Start with a glutamate on one of the target's helices: the heavy chain gathers around it from several sides, and it is the busiest point of the site. The target is a heavy-metal-associated domain-containing protein from Bacillota, and the sequence used may be just one domain of it. The binder is an antibody Fv. Every structure and every outcome below is a structural model's prediction, plausible but untested in the lab.

Target sequence: MSIVSAYFKVENINGKHGTQELKRELDMLQGVTSVSVNDKAENITVDFDTTGVKKEQLKTKIEELGYSITQMRFENQIM

Starting design, heavy then light chain: VH: EVQLLESGGGLVQPGGSLRLSCAASGITLSSPGRTYWVRQAPGKGLEWIGSILGSSGSSTYYADSAKGRFTISRDNSKNTLYLQMNSLRAEDTAVYYCARLSILFGQVSDLWGQGTLVTVSS VL: DIQMTQSPSSLSASVGDRVTITCQASESINTYSLAWYQQKPGKAPKLLIYRASTLQSGVPSRFSGSGSGTDFTLTISSLQPEDFATYYCQQGGGGSGFPFTFGGGTKVEIK

Here is the predicted structure of the unmutated complex.
Amino acid sequence: MSIVSAYFKVENINGKHGTQELKRELDMLQGVTSVSVNDKAENITVDFDTTGVKKEQLKTKIEELGYSITQMRFENQIM
Amino acid sequence: EVQLLESGGGLVQPGGSLRLSCAASGITLSSPGRTYWVRQAPGKGLEWIGSILGSSGSSTYYADSAKGRFTISRDNSKNTLYLQMNSLRAEDTAVYYCARLSILFGQVSDLWGQGTLVTVSS
Amino acid sequence: DIQMTQSPSSLSASVGDRVTITCQASESINTYSLAWYQQKPGKAPKLLIYRASTLQSGVPSRFSGSGSGTDFTLTISSLQPEDFATYYCQQGGGGSGFPFTFGGGTKVEIK
Repeated sequence: MSIVSAYFKVENINGKHGTQELKRELDMLQGVTSVSVNDKAENITVDFDTTGVKKEQLKTKIEELGYSITQMRFENQIM
Repeated sequence: EVQLLESGGGLVQPGGSLRLSCAASGITLSSPGRTYWVRQAPGKGLEWIGSILGSSGSSTYYADSAKGRFTISRDNSKNTLYLQMNSLRAEDTAVYYCARLSILFGQVSDLWGQGTLVTVSS
Repeated sequence: DIQMTQSPSSLSASVGDRVTITCQASESINTYSLAWYQQKPGKAPKLLIYRASTLQSGVPSRFSGSGSGTDFTLTISSLQPEDFATYYCQQGGGGSGFPFTFGGGTKVEIK
């Protein structure tokens, strides 16, 4: 079990509606342990277990929801 | 060829039920993207009815006019989307379109079916 | 839900005219969520412009889109006979559970 933090910067968050949808849809992915969305800073932070979900699935879900990702980075969590 | 094909429309009495189908070819409805139903009453504008996501979770979303009466589902083995319509009313009379929009990896796909007419009349 | 108010509801113009159609959202929307569709009688809608200003493949360059916030514009720089149609704006980007909302449509008639 390996916990990773993903940091996405996106352009398209539509206030509280976009924030709520991003949290709900990302939380539904098996292996995601937390989701934080800051619509003003235009970023999304996802903590996840790499045995449950892949970073490519996170990216694909965000794009499927209609967001343009301008930056992304990943940090392994040492546990 | 890439296409969406609606079927199942027809004449139904108020209070009745009808299931519409949208068969896809050349694309996979369970791939990332969004497939949705839009209706158009005779001589009127377009109205979004609901959507289903293609990726895991298969979340569904509905317009207020459809909540509680309409259900969207997808059969991945048949690559077919369904709209189950219950408690139909005269104001549900419209041409119903199935549509898919996907913007992924720089690819834009905008597909619409030909529409299927639903007439609800007493 | 966000309402999209389109104006005018109809217009008549001559071939070669510059045509401008406007769409106003009831609240500020993400520019990337705004699209324009063309619909000819008896046919399904066809995407013209997405993300407010990006032309879909195969759409003639006489079509252009602009705007941000609440106010958006579709322009046809030199109207052609084949542009007789009804045009709809639509918002619904930035979240698939966010309702897609169409404008009421603008019918363009060619004199």

Numbering is sequential along each chain. The glutamate is E64. In the starting model, heavy-chain P32, G33, G54 and S55 all meet it, and S55 also reaches K61. Heavy-chain L53 rests against E25 and L65, while S59 and Y61 bond to E25. The light chain works the other helix and the loop before it, with N30 and Y32 near E11 and N12. The site is rich in charge, with small greasy patches between.

The first mutant carries one swap, light-chain F98P. F98 sits in CDR-L3 and only grazes H17 and E21. All told, the F98P variant is predicted to bind the target far more strongly, and it becomes the running best. P98 now lies against E21, while heavy-chain R34 gains contact with L65 and light-chain I2 with H17. Proline's rigidity may help hold the loop in a useful shape.

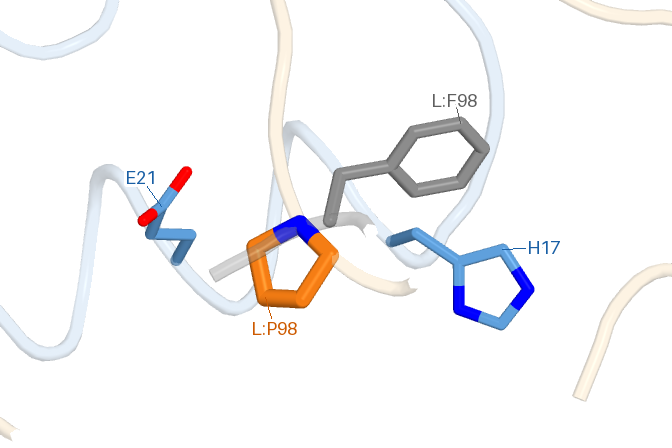
Light-chain F98P, old side chain gray and new one orange, with target residues H17 and E21 in blue. The close-ups each come from a single predicted structure, whose polar contacts are dashed; the text goes by what most predictions agree on, which may be fewer bonds.

The next mutant pairs heavy-chain S55T with light-chain G95P. S55 hydrogen-bonds to K61 and E64; G95 comes only lightly near L65 and G66. Predicted target affinity versus the running best: higher, so both swaps are carried forward. T55 keeps the bonds and adds contact with E64, plausibly through its extra methyl. P95 covers G66 and Y67, and its backbone bonds to Y67. Light-chain N30 loses its contact with N12. The two contributions can't be separated here.

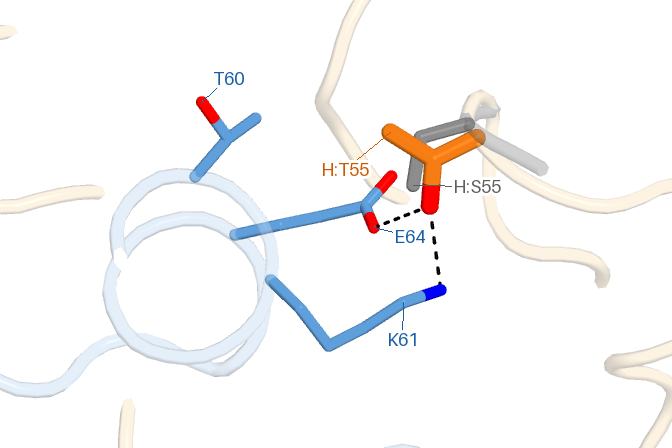
Heavy-chain S55T beside target residues T60, K61 and E64.

Now heavy-chain T55V with light-chain E27K. T55 holds K61 and E64 as just described, and E27 merely brushes H17. Binding with T55V + E27K is predicted to worsen sharply, and the running best stays. The model doesn't settle on a trustworthy placement, so there are no new contacts to read. Valine can't make the side-chain hydrogen bonds threonine makes, which may matter here, but E27K changed too.

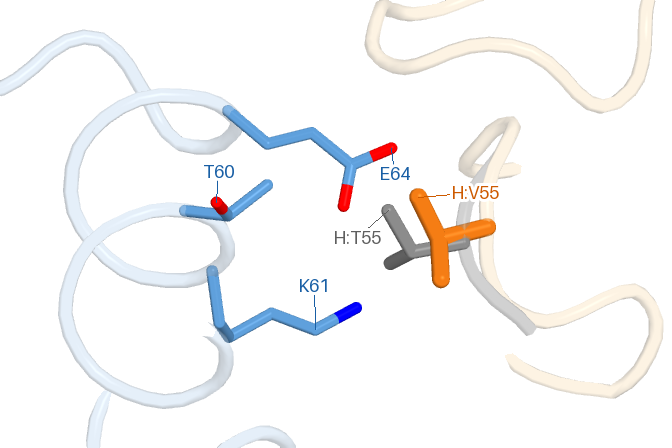
Heavy-chain T55V beside target residues T60, K61 and E64.

Another pair follows: heavy-chain S58D and light-chain S96G. S58 is at the fringe of R24 and M28, and S96 at the fringe of G18 and E21. Here's my read on S58D + S96G: probably a gain in affinity, by the model's prediction, and the pair joins the running best. D58 stays at the same fringe, where its negative charge may suit R24. G96 forms a backbone-to-backbone hydrogen bond with G18. Which swap matters more is unresolved.

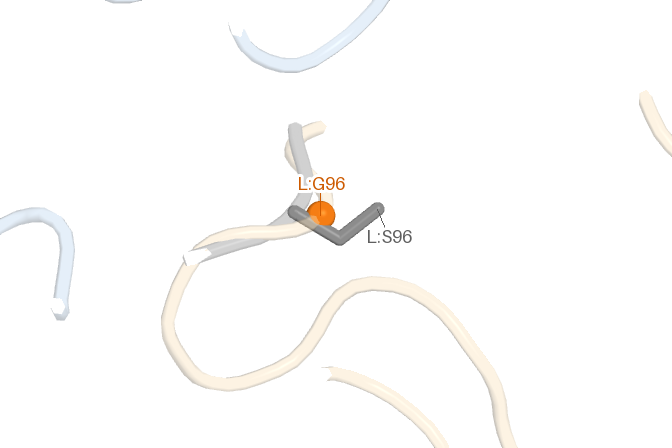
Light-chain S96G, with no target residue close enough to be drawn.

The next mutant has two light-chain swaps, E27W and P99N. In the running best, E27 hydrogen-bonds to H17 and P99 lies against the same histidine. The E27W + P99N variant, set against the running best, is predicted to be a far weaker binder of the target, and it is dropped. W27 and N99 both now only skim H17. Light-chain I2 also leaves H17, heavy-chain L104 leaves E64, and heavy-chain T60 loses its backbone bond to R24. Tryptophan can't replace the carboxylate of E27, one possible factor in a joint result.

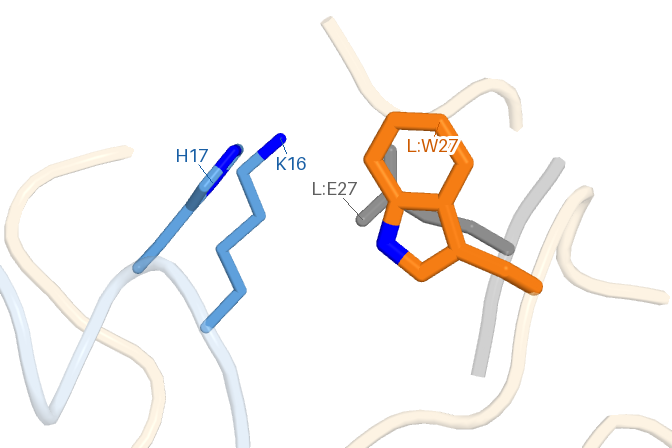
Light-chain E27W beside target residues K16 and H17.

Light-chain P95G comes alone, returning that position to glycine. P95 covers G66 and Y67 and bonds to Y67 through its backbone. Relative to the running best, P95G is not predicted to alter the association with the target appreciably, so the running best is kept. G95 retains the backbone bond to Y67 and adds a backbone-to-backbone one with L65, while heavy-chain F105 moves onto G66 and Y67. Those contacts may make up for the lost proline surface.

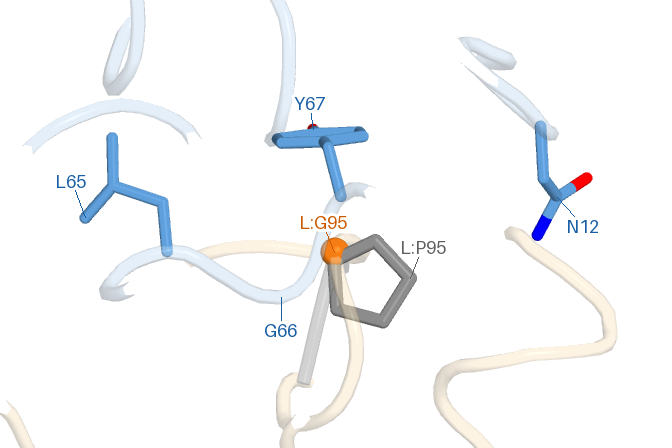
Light-chain P95G beside target residues N12, L65, G66 and Y67.

Next, heavy-chain I103S with light-chain P98N. I103 is only marginally in touch with G66, while P98 rests on E21 and its backbone bonds to H17. All told, the I103S + P98N variant is predicted to bind the target far more weakly, and it goes no further. S103 is as marginal as I103 was, but N98 is left with only faint contact to H17 and E21. Heavy-chain L104 loses E64, light-chain E27 loses H17, and light-chain G96 loses G18. Asparagine lacks proline's rigidity, a possible cause, though the swaps came together.

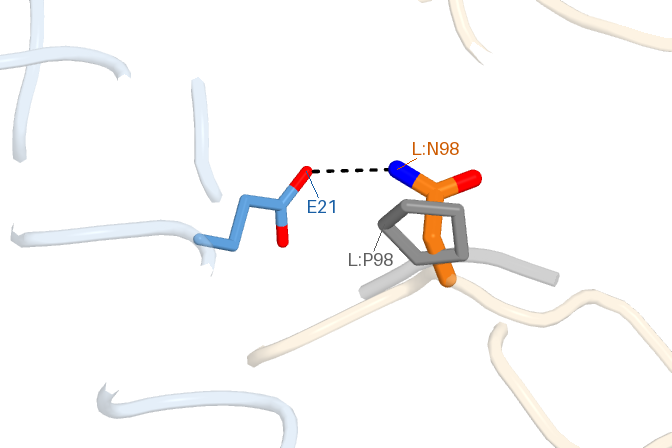
Light-chain P98N beside target residue E21.

The following mutant joins heavy-chain T60I to light-chain G97T. T60 bonds to R24 through its backbone; G97 passes close to H17, G18 and E21 without much contact. Predicted target affinity versus the running best: much lower, so neither swap is kept. T97 actually gains contacts, touching N14, H17, G18 and E21 and hydrogen-bonding to E21. Against that, I60 loses the R24 bond, R34 its bond to the L65 backbone, L104 its contact with E64 and F105 its contact with S68, all on the heavy chain. The bulkier side chains may disturb the fit around them.

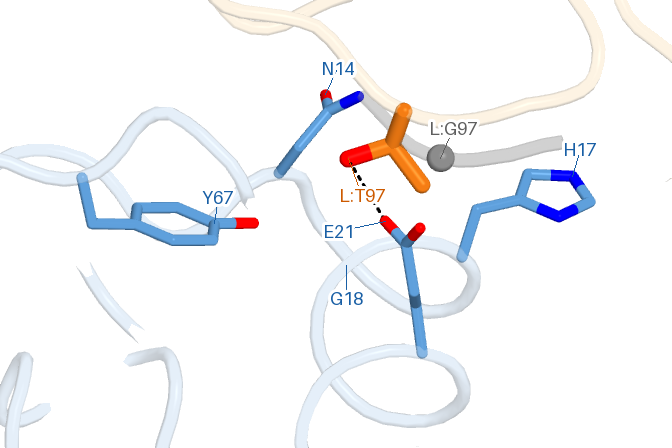
Light-chain G97T beside target residues N14, H17, G18, E21 and Y67.

Heavy-chain L53I now meets light-chain Y32H. L53 nestles against E25, E64 and L65, and Y32 covers N12. Binding with L53I + Y32H is predicted to worsen markedly, leaving the running best in place. The model offers no reliable placement, so contacts can't explain the result. Isoleucine is as greasy as leucine but differently shaped, which may matter in a close fit; this pair alone can't say.

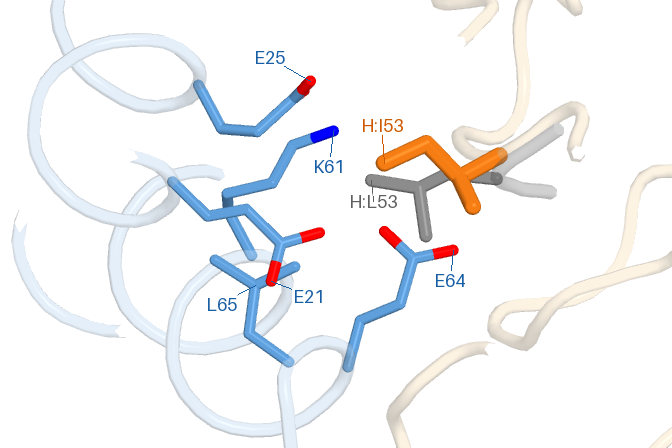
Heavy-chain L53I, laid onto the earlier design's pose, beside target residues E21, E25, K61, E64 and L65.

Two heavy-chain swaps come next, G33L and D58F. G33 bonds to E64 through its backbone, and D58 hovers near R24 and M28. Here's my read on G33L + D58F: probably a large loss in affinity, as modelled, and the running best stands. The binder sits differently on the target. L33 has no lasting contact, and F58 ends up with a backbone bond to N43, outside the original site. Leucine's bulk may not fit where glycine sat, but D58F could equally contribute.

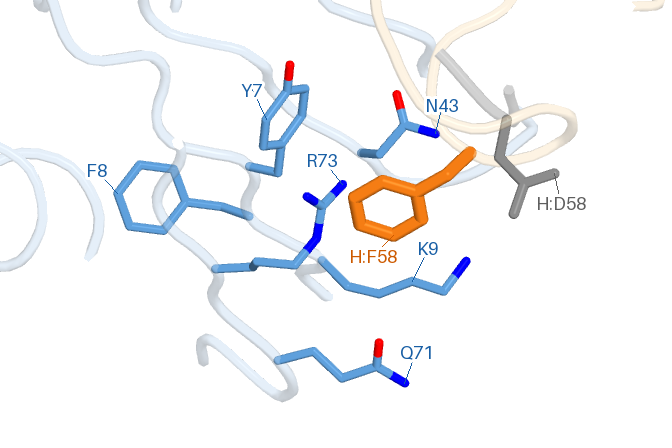
Heavy-chain D58F, the old binder laid onto the new pose, beside target residues Y7, F8, K9, N43, Q71 and R73.

Light-chain Y32N arrives with light-chain P98F. Y32 lies over N12; P98 touches E21 and bonds to H17 through its backbone. The Y32N + P98F variant, set against the running best, is predicted to be a much weaker binder of the target, and it is set aside. F98 keeps both of P98's contacts, so they don't explain the drop. N32 only nears N12, perhaps because it has no aromatic ring to lay there. Light-chain E27 also loses H17, and heavy-chain F105 loses S68.

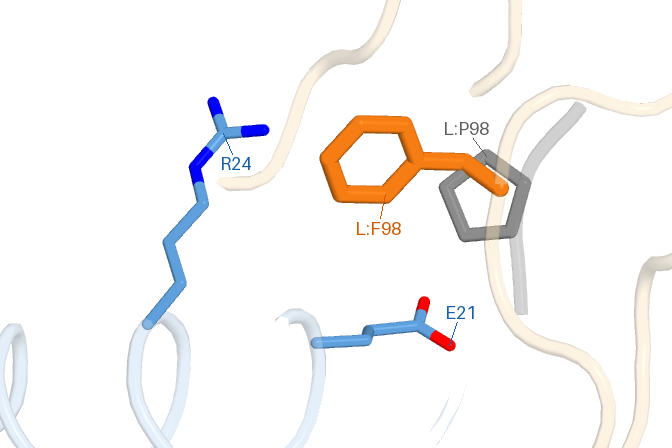
Light-chain P98F beside target residues E21 and R24.

Heavy-chain P32D is tested alone. P32 sits against T60 and E64. Relative to the running best, P32D is predicted to weaken the association with the target greatly, and it isn't carried on. The binder shifts, and D32 keeps no lasting contact. Heavy-chain T60 loses R24, and light-chain N30 loses N14. A second negative charge beside E64 would likely be repelled.

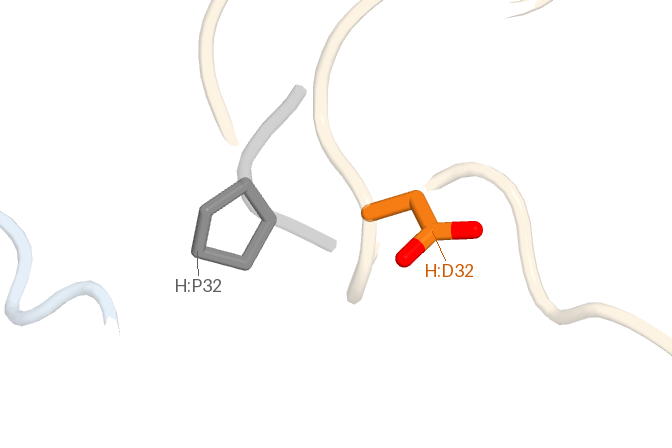
Heavy-chain P32D, the old binder laid onto the new pose, with no target residue close enough to be drawn.

Light-chain Y32H returns, this time alone. Y32 covers N12. All told, the Y32H variant is predicted to bind the target about as well as the running best, which is retained. H32 still covers N12 and adds a hydrogen bond to it; both side chains are aromatic, which may be why they interchange. This also suggests that L53I did most of the harm in their shared mutant.

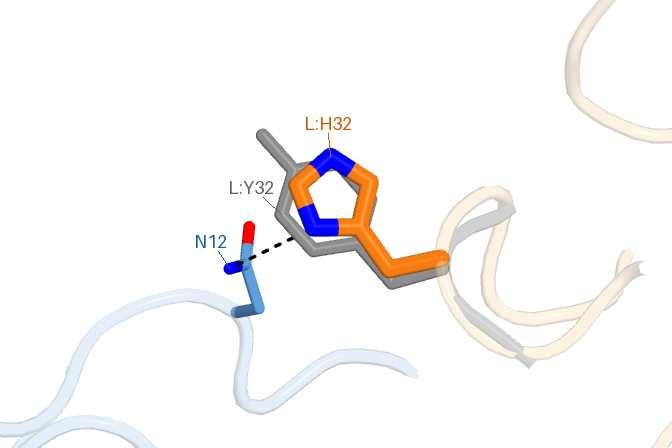
Light-chain Y32H beside target residue N12.

Next, heavy-chain L53A with heavy-chain F105V. L53 fills the space by E25, E64 and L65, and F105 rests on S68. Predicted target affinity versus the running best: far lower, so nothing changes. Again no dependable placement emerges to show new contacts. Both swaps shrink a greasy side chain, so lost surface is a fair guess, with the blame unassigned.

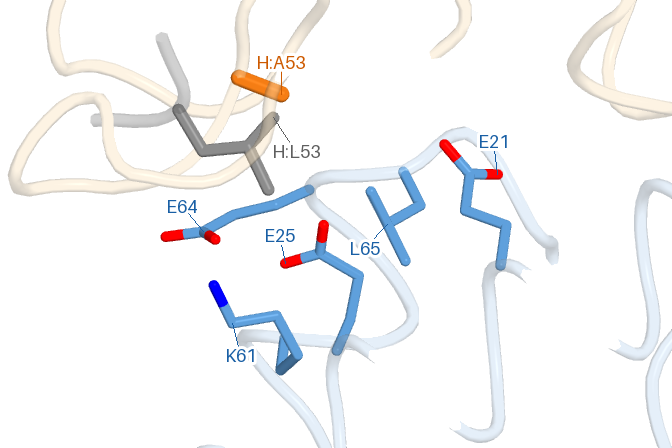
Heavy-chain L53A beside target residues E21, E25, K61, E64 and L65.

Heavy-chain S59T and F105H follow. S59 hydrogen-bonds to E25, and F105 rests on S68. Binding with S59T + F105H is predicted to worsen severely, and the running best holds its place. The binder shifts, and neither new residue keeps a lasting contact. Heavy-chain T60 and Y61 lose contacts with R24, and L104 loses E64. Histidine is more polar than phenylalanine, and threonine bulkier than serine; either could be at fault.

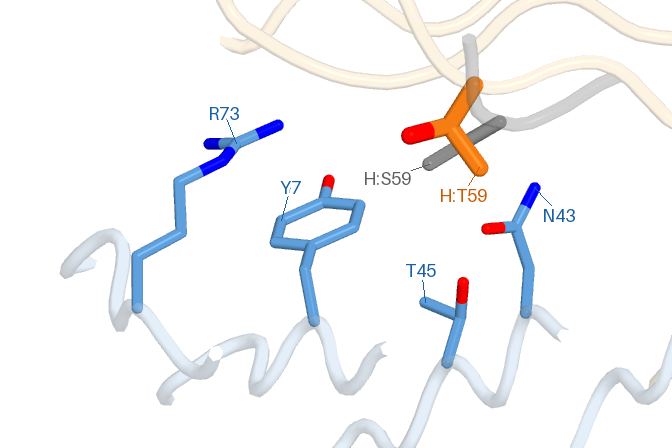
Heavy-chain S59T, the old binder laid onto the new pose, beside target residues Y7, N43, T45 and R73.

Then heavy-chain T55Q with heavy-chain I103D. T55 bonds to both K61 and E64, and I103 is only just within reach of G66. Here's my read on T55Q + I103D: probably a steep loss in affinity, on the model's evidence, so the running best remains. Q55 keeps its hold on E64 but drops K61; D103 stays as peripheral as I103. Heavy-chain P32 also loses T60. Glutamine's longer side chain may suit this spot less well, though I103D is not excluded.

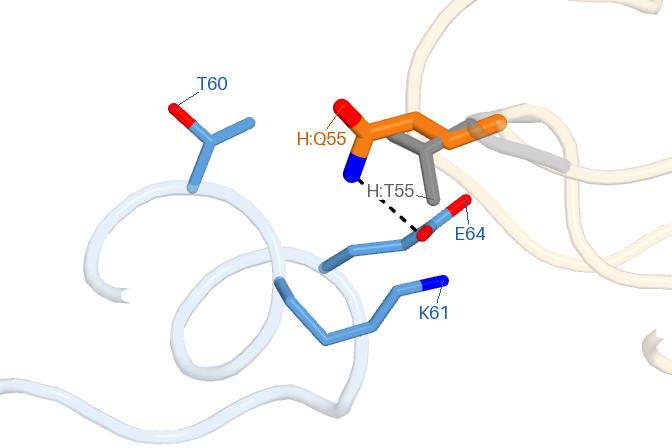
Heavy-chain T55Q beside target residues T60, K61 and E64.

That leaves the mutant with heavy-chain S55T and S58D and light-chain G95P, S96G and F98P as the best overall, predicted to bind far more strongly than the starting design.

Best design, heavy then light chain: VH: EVQLLESGGGLVQPGGSLRLSCAASGITLSSPGRTYWVRQAPGKGLEWIGSILGTSGDSTYYADSAKGRFTISRDNSKNTLYLQMNSLRAEDTAVYYCARLSILFGQVSDLWGQGTLVTVSS VL: DIQMTQSPSSLSASVGDRVTITCQASESINTYSLAWYQQKPGKAPKLLIYRASTLQSGVPSRFSGSGSGTDFTLTISSLQPEDFATYYCQQGGGPGGPPFTFGGGTKVEIK

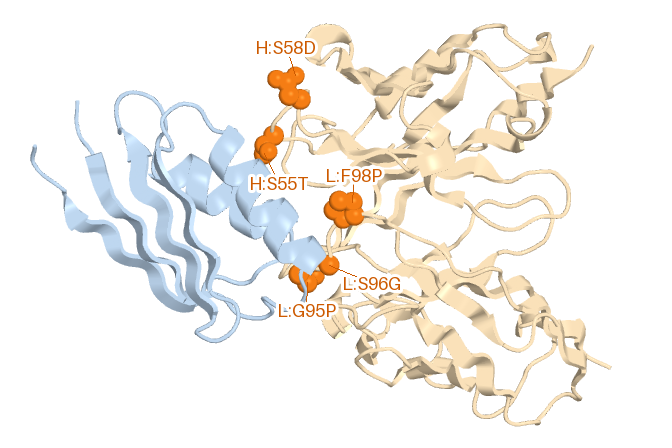
The whole complex, target pale blue and binder pale orange, with the side chains that differ from the start as orange spheres.

For the next binder, the predictions favor building the heavy chain around E64. Keep a small, uncharged residue at 32, where proline serves and aspartate fails in the model even alone. Keep threonine at 55, small and able to hydrogen-bond to both K61 and E64; valine and glutamine both sit in much weaker mutants, each with a partner swap. Leucine at 53 looks hard to replace, with isoleucine the better-supported warning and alanine less certain. Glycine at 33, serine at 59 and phenylalanine at 105 are worth keeping, though their swaps were never tested alone. R34 deserves protection too, since it is modelled in a salt bridge with E21.

On the light chain, proline at 98 has the clearest support: it beats phenylalanine on its own, and asparagine and phenylalanine both appear in later losing pairs. Position 32 favors an aromatic ring over N12, tyrosine or histidine alike. Position 95 tolerates proline or glycine. E27 and P99 are best left to work on H17, and glycine at 97 left small, with the caution that those swaps came in pairs. Above all, avoid adding negative charge beside E64, and don't count new contacts as a gain if they cost the ones around them.